Side-chain recognition between a minibinder and Rho guanine nucleotide exchange factor 19

Rho guanine nucleotide exchange factor 19 belongs to a family of proteins that activate Rho GTPases. Its site here is a largely helical surface of hydrophobic side chains mixed with polar and charged ones, and its partner is a two-helix minibinder of 65 residues. All structures and binding effects are computed, not measured.

Target sequence: MQTAKFELITSEASYIHSLSIAVDHFMNSRELNECLGPQEKQWLFSKLPEVKDVSERFLLELEERLEEDILLFDVCDIVLRHCPAFRRVYLPYVTNQAYQEQTYQRLQDNAKFPGILAKLEEGPVCQRLPLTSFLILPFQRIMRLKMLVEVSPAAPGPRGRSPGAQTPRRARSMSPRPQVPARRELPHSPAVGASSRLQPSRSAGTGPGPSVRSRRSAPR

Starting binder: EDFEFIFELAENVLKRYQELLYEKSSEDDDKDKEKRKIAKRAVKILARLLELFLDFIEEFLRKKQ

Modelled complex:
Amino acid sequence: MQTAKFELITSEASYIHSLSIAVDHFMNSRELNECLGPQEKQWLFSKLPEVKDVSERFLLELEERLEEDILLFDVCDIVLRHCPAFRRVYLPYVTNQAYQEQTYQRLQDNAKFPGILAKLEEGPVCQRLPLTSFLILPFQRIMRLKMLVEVSPAAPGPRGRSPGAQTPRRARSMSPRPQVPARRELPHSPAVGASSRLQPSRSAGTGPGPSVRSRRSAPR
Amino acid sequence: EDFEFIFELAENVLKRYQELLYEKSSEDDDKDKEKRKIAKRAVKILARLLELFLDFIEEFLRKKQ
């Protein structure tokens, strides 16, 4: 179980790095933005910056917990606290995928888009991966939370329980959860729990104090 | 049990959706329209499965306190 928690932290960092490529290298490309209208940009990239921001906040809290007490792996409470944010950004991202694909296909007929995209995809930072491979990453990432549930994924022996329909009558598992926290969380973190320091992207200035991403690019 | 079933469905739908994305446009417009309809339905199913998945995660984590 400790391995799963450590893997959650390290893989979240890697995932955020890939999202940074999608946002900084593709979405914020000047050349790409010159051939995209605002609506096309919104459909193509969806809520990717918000997904990245939520993931960054999640990782920050995980890292703080690790620094406070490496023997108590209470990451479960951290995950639970972040679930409303996960719902807020990941569900719309998934729902938008059809528009994302439609927009991507329509942009193949744009006079400039295919050439600009091919140039960007040749950049060394993206390791020859196409834009579409970055756009699918949020789907894959959120499902990784199951690792917190799976205790022994490599237990090949029979469980002694044929998981047939022997106990499908667990009405309690169908009991409605009386709490509906996701609806209430939206109002109390309208900036996605963002500190005002993350707002440099709002200023749209490439000046100082932005998320310069220089905050530890050194892998350790 | 029920958790594994939801995981398997979500993984299968995601894999199917990735196959549609990777396969790209066909030469036939009618086939391309049909692929878009299938992709839209897959996205709705995936969003619902993701919602159920998050519900299960929250319930599981609450049981652990």

The binder's first helix sets F7 against target M143 and K146, L14 against F139, and Y17 against Q97 and I136. Its second helix lays L50, F53 and L54 across a patch that includes target L91, V94, I142 and L145. Binder D55 and E58 form salt bridges with target R87, and binder E11 with K146. Each trial makes substitutions in the reference, the best design so far, beginning with the starting binder.

In trial 1, the A10V+L54V change seems to hurt predicted binding. In the reference, A10 grazes target M143, while L54 rests on target R87 and I142. One side chain grows and the other shrinks, but the variant cannot be placed reliably on the target, and their effects cannot be separated.

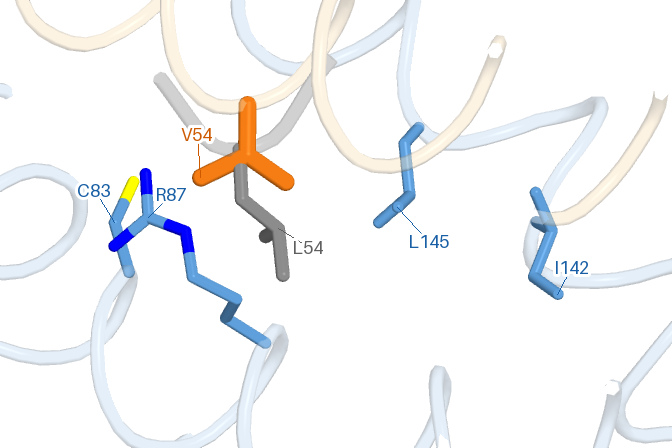
L54V near target C83, R87, I142 and L145, with the old side chain gray, the new one orange and target residues blue. In every panel, a dashed line is a polar contact in that particular model; the discussion ignores those that don't recur across predictions.

In trial 2, the A47T variant may well bind as tightly as the reference, by prediction. Threonine, like alanine, only brushes target L91, V94 and T95 from the second helix. The binder shifts, its L50 reaches target F139, and its E11 salt bridge opens. The substitution is not kept.

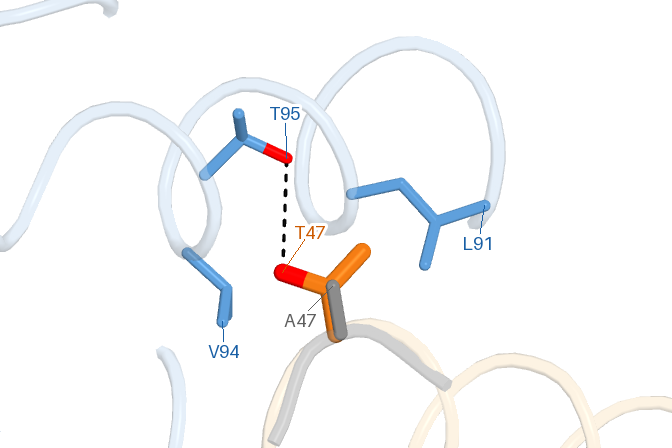
A47T beside target L91, V94 and T95, with the old binder superimposed on the new pose.

For F7L, in trial 3, the model expects binding to hold. Leucine keeps the contact with target K146 but gives up M143, while binder R36 and Q65 meet target Q102 and L80, respectively. The ring appears dispensable, or its loss is offset elsewhere. The reference retains F7.

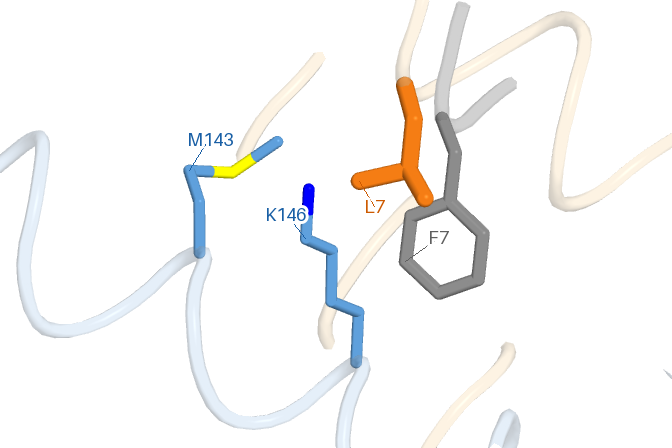
F7L beside target M143 and K146.

Trial 4, K40M, is computed to be a probable wash. Lysine on the second helix scarcely reaches target A98, whereas the uncharged methionine settles against A98 and Y99. The binder's E11 salt bridge is again lost, and K40 stays.

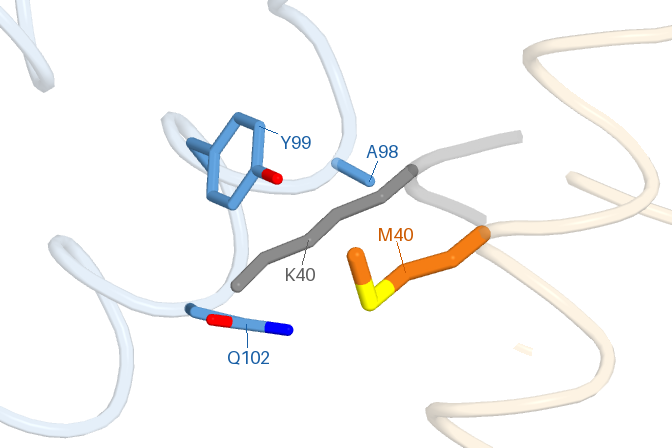
K40M with target A98, Y99 and Q102.

In trial 5, A10V by itself seems to hurt modelled binding, and it yields no dependable pose. Alanine lies just within reach of target M143. Valine is bulkier and less suited to a helix, so crowding or helix destabilization is plausible. This substitution could account for trial 1, leaving the effect of L54V unknown.

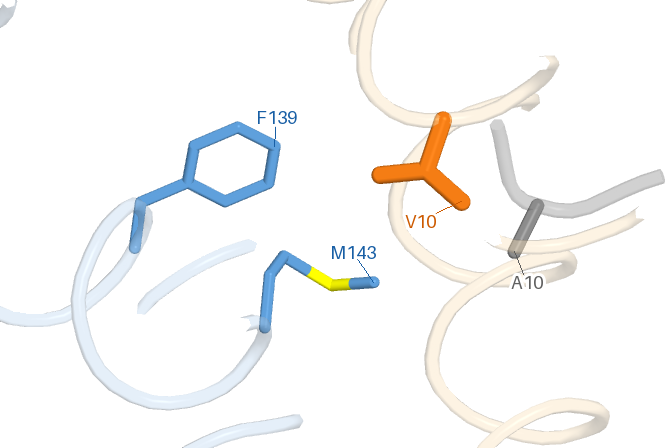
A10V near target F139 and M143.

The F53S+I57L variant of trial 6 is predicted to bind about as tightly as the reference. In the second helix, F53 covers target M143, L145 and K146, of which serine retains only M143. Leucine at 57 presses on target V79, C83, L145 and K146, which isoleucine only skims, and may compensate for the missing ring. The binder moves and loses its E11 salt bridge, and neither substitution is kept.

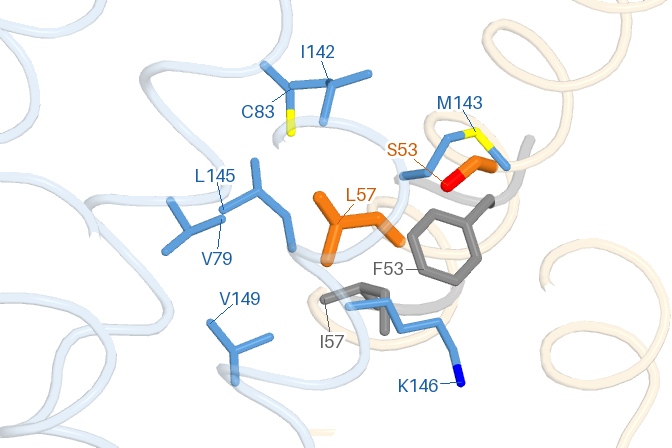
F53S+I57L with target residues including V79, C83, M143, L145 and K146.

For E58M, in trial 7, the model expects binding to fall. This second-helix glutamate lies along target L80 and C83 and pairs with R87. Methionine could supply the packing but not the charge, which suggests that the salt bridge matters, although the variant's pose is too uncertain to confirm it.

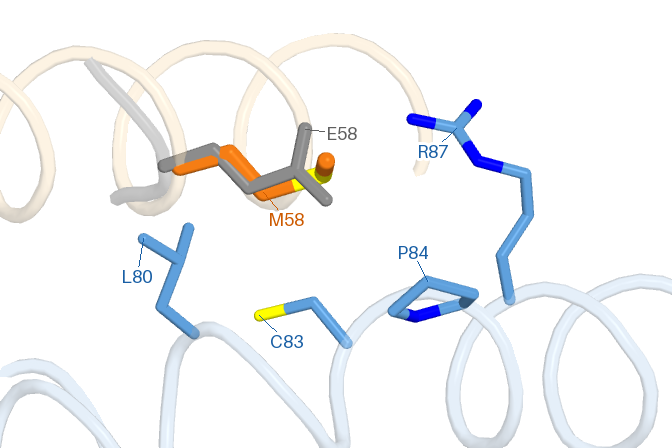
E58M near target L80, C83, P84 and R87.

Trial 8, L21R, comes out of the prediction as a probable wash. Late in the first helix, arginine leans on target E101 as leucine does, without forming the salt bridge that their charges might suggest. In the shifted pose, binder L50 gains target F139 and binder E11 parts from K146. L21 stays.

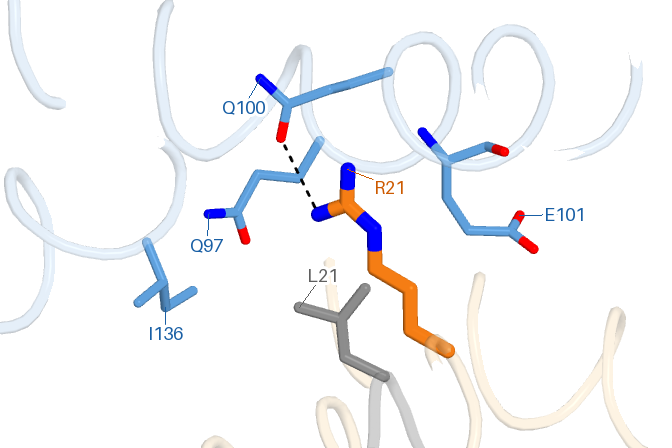
L21R with target Q97, Q100, E101 and I136.

In trial 9, the E59P change seems to hurt computed binding. E59 has no persistent contact with the target, and the variant has no reliable placement. Proline lacks the backbone amide hydrogen that a helix needs, so it probably distorts the segment carrying binder E58, F60 and L61.

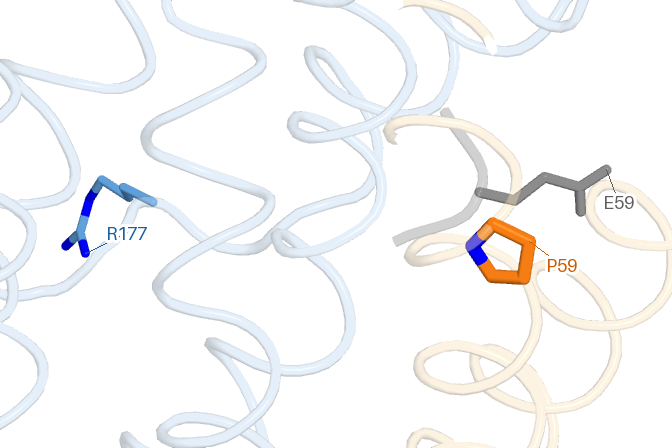
E59P shown with target R177.

In trial 10, the prediction is that L46M may well bind more tightly than the reference. Both side chains reach from the second helix to target F139, and binder L14 now also meets target I136. The flexible, unbranched methionine may let its neighbors fit this hydrophobic patch more closely. The variant becomes the reference.

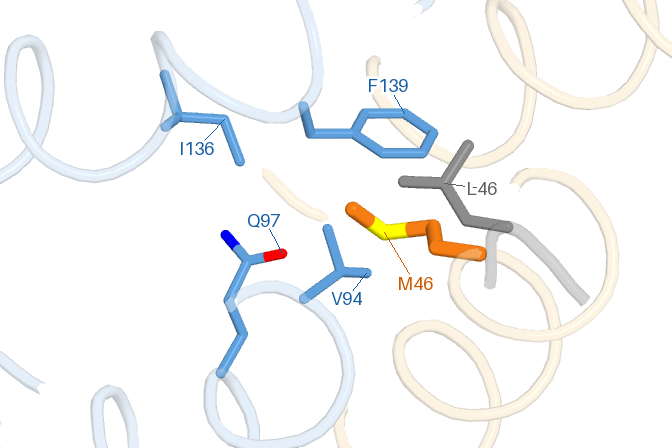
L46M with target V94, Q97, I136 and F139.

For L61A+K64N, in trial 11, the model expects binding to rise. At the end of the second helix, alanine keeps target C76 and L80 but releases V79, and asparagine touches C76 more lightly than lysine does. The binder resettles, bringing A10 onto target F139, Y17 onto E101 and F60 onto L148. Less bulk at this end may improve seating elsewhere, though neither substitution can be credited alone. Both are carried forward.

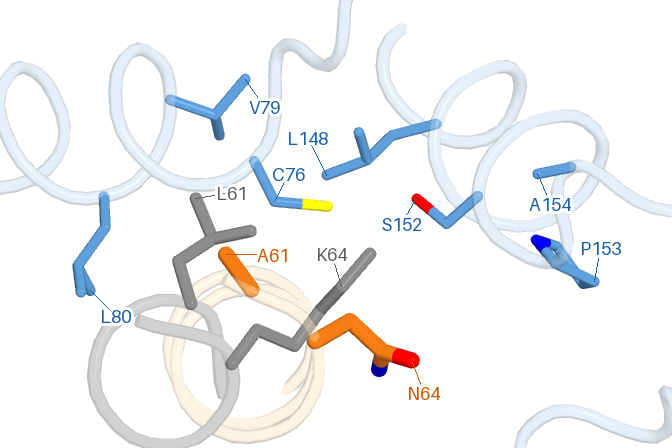
L61A+K64N with target residues including C76, V79, L80 and L148.

Trial 12, L54F, is a probable impairment, and a large one by prediction. Leucine fits against target F86, R87 and I142. Phenylalanine keeps F86 and R87, including a backbone hydrogen bond to the latter, but loses I142. Binder M46 gains target V94, while F7, A10 and Y17 separate from target M143, F139 and E101, respectively. The ring appears too bulky to fit without displacing the first helix.

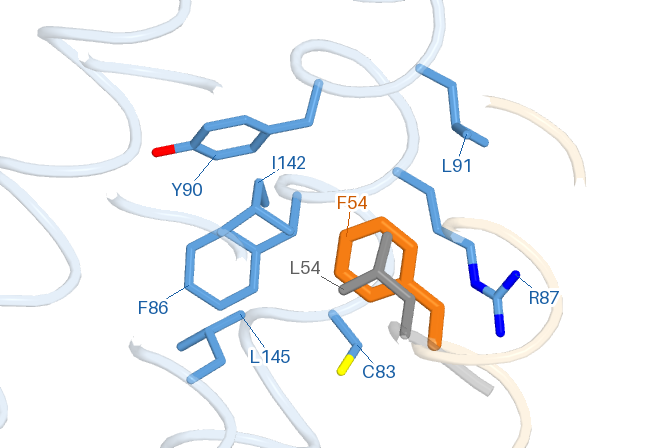
L54F among target residues including F86, R87, Y90 and I142.

In trial 13, the F60L change seems to hurt predicted binding. Late in the second helix, phenylalanine spans target L148, V149 and S152, while leucine reaches only V149. The binder shifts and its N64 hydrogen-bonds to the V149 backbone, but F3, Y17 and Q65 lose their packing on target V149, E101 and D77. A broad ring seems to suit this surface better.

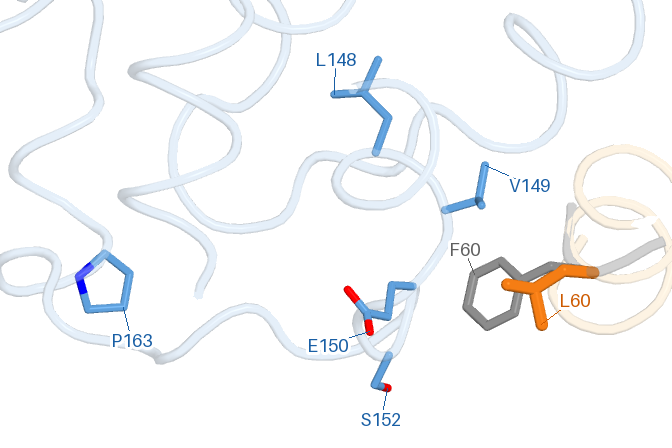
F60L with target residues including L148, V149 and S152.

The M46S variant of trial 14 may well bind less tightly than the reference, as modelled. Serine still touches target F139, but the pose changes and binder Y17 leaves target E101. A small polar side chain presumably covers the aromatic surface less well than methionine does.

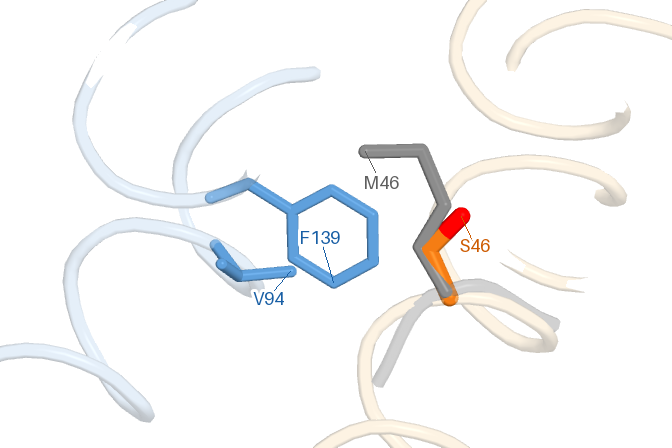
M46S beside target V94 and F139, with the old binder superimposed on the new pose.

For Y17T+L50K, in trial 15, the model expects binding to fall steeply, and no trustworthy pose emerges. In the reference, Y17 hydrogen-bonds to the backbone of target Q97 and lies against E101 and I136, while L50 nestles among target Y90, L91, V94 and I142. Threonine lacks tyrosine's reach, and lysine brings charge to a nonpolar patch. Either could be responsible.

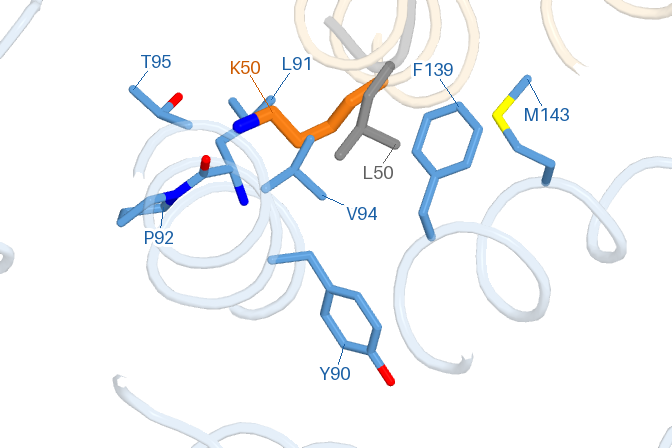
L50K near target residues including Y90, L91 and V94, with the variant superimposed on the earlier design's pose.

Trial 16, Y22E, is a probable improvement, by a large predicted margin. At the end of the first helix, tyrosine rests on target P130, whereas glutamate lies against T132 and hydrogen-bonds to it. Binder Y17 gains a hydrogen bond to target Q100, L20 a backbone hydrogen bond to Q105, and L21 packing against Y104. A good acceptor beside the threonine may draw this end of the helix into place. The variant becomes the reference.

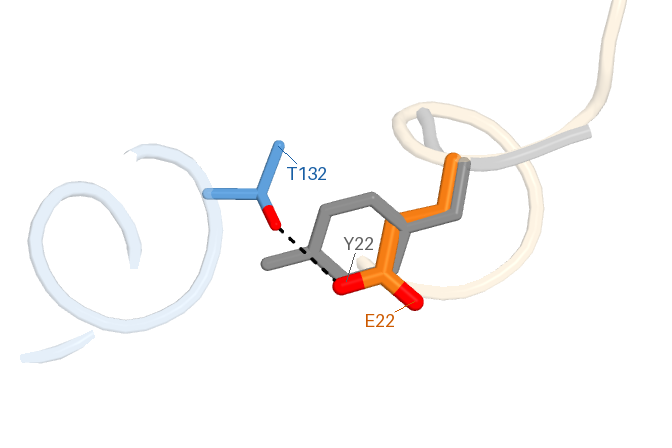
Y22E beside target T132, with the old binder superimposed on the new pose.

In trial 17, the L21G+K24L change seems to hurt computed binding badly. L21 contacts target E101, Y104 and T132 and makes a backbone hydrogen bond to Q105, while glycine only grazes E101 and Q105. In the binder's loop, leucine at 24 packs against target E101 and Q105, where lysine merely brushes Q105. The binder moves, and although Q65 gains target C76, A10 loses M143 and Y17 loses its Q97 packing and Q100 hydrogen bond. Glycine may cost both packing and helix stability, but its share is unknown.

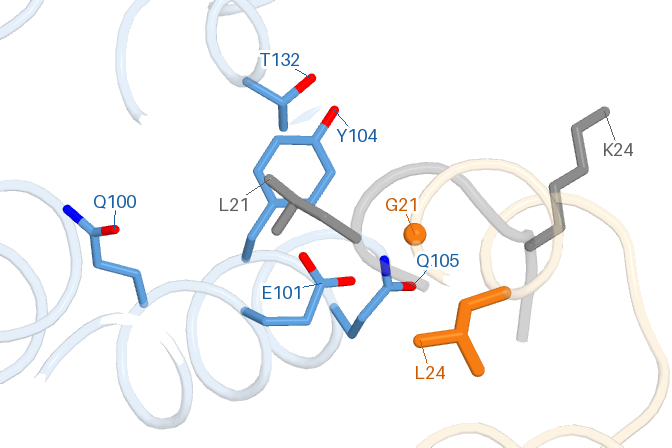
L21G+K24L with target Q100, E101, Y104, Q105 and T132.

The K24L+E27A variant of trial 18 is predicted to bind far less tightly than the reference. Binder position 24 trades a faint contact with target Q105 for one with E101, and position 27, also in the loop, has no lasting contact in either form. These local contacts do not explain the result, but the binder shifts and Y17 loses its packing on target Q97 and E101 and its hydrogen bond to Q100. The charged loop may help position the first helix. K24L is shared with trial 17, which makes it suspect without isolating it.

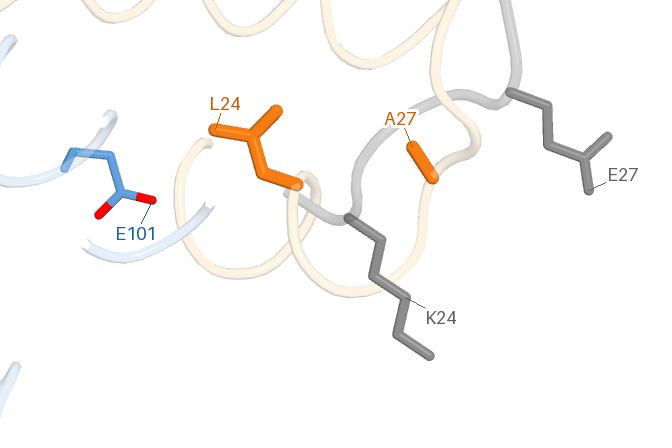
K24L+E27A shown with target E101.

The best design overall is that of trial 16, which carries Y22E+L46M+L61A+K64N. It is predicted to bind far better than the starting binder, and its interface is modelled with confidence.

Final binder: EDFEFIFELAENVLKRYQELLEEKSSEDDDKDKEKRKIAKRAVKIMARLLELFLDFIEEFARKNQ

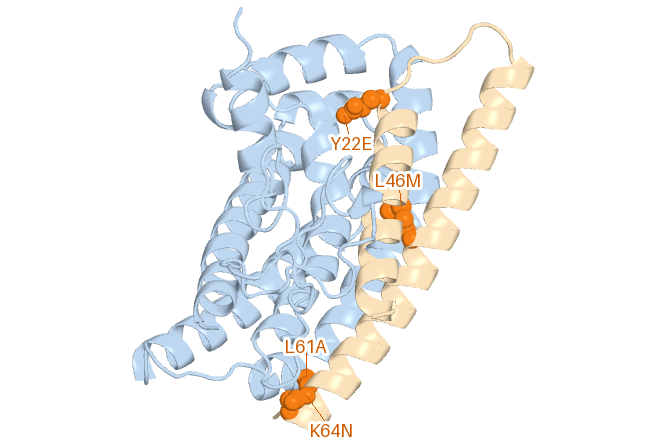
The whole final complex, with the target pale blue, the binder pale orange and the side chains that differ from the start as orange spheres.

The predictions favor a binder whose hydrophobic face is matched to the target in size. L50 sits among target Y90, L91, V94 and I142. Position 54 prefers leucine to phenylalanine, whereas position 60 prefers phenylalanine to leucine over target L148 and V149. Against target F139, methionine at 46 does better than leucine or serine, and nearby position 10 does better as alanine than as valine. The smaller A61 and N64 are favored as a pair.

Among polar contacts, the predictions favor an acidic side chain at 58 facing target R87 and glutamate at 22 beside target T132. The best design also holds Y17 and L21 against the target helix running from Q97 to Q105, and several poorer variants loosen Y17. The salt bridge from binder E11 appears expendable, and the substitutions tried at 7, 40 and 47 change little. The changes to avoid, by these predictions, are added bulk at 10 or 54, proline within the second helix, and the paired substitutions that shorten Y17 while charging position 50, strip L21 while making 24 hydrophobic, or remove the loop charges at 24 and 27.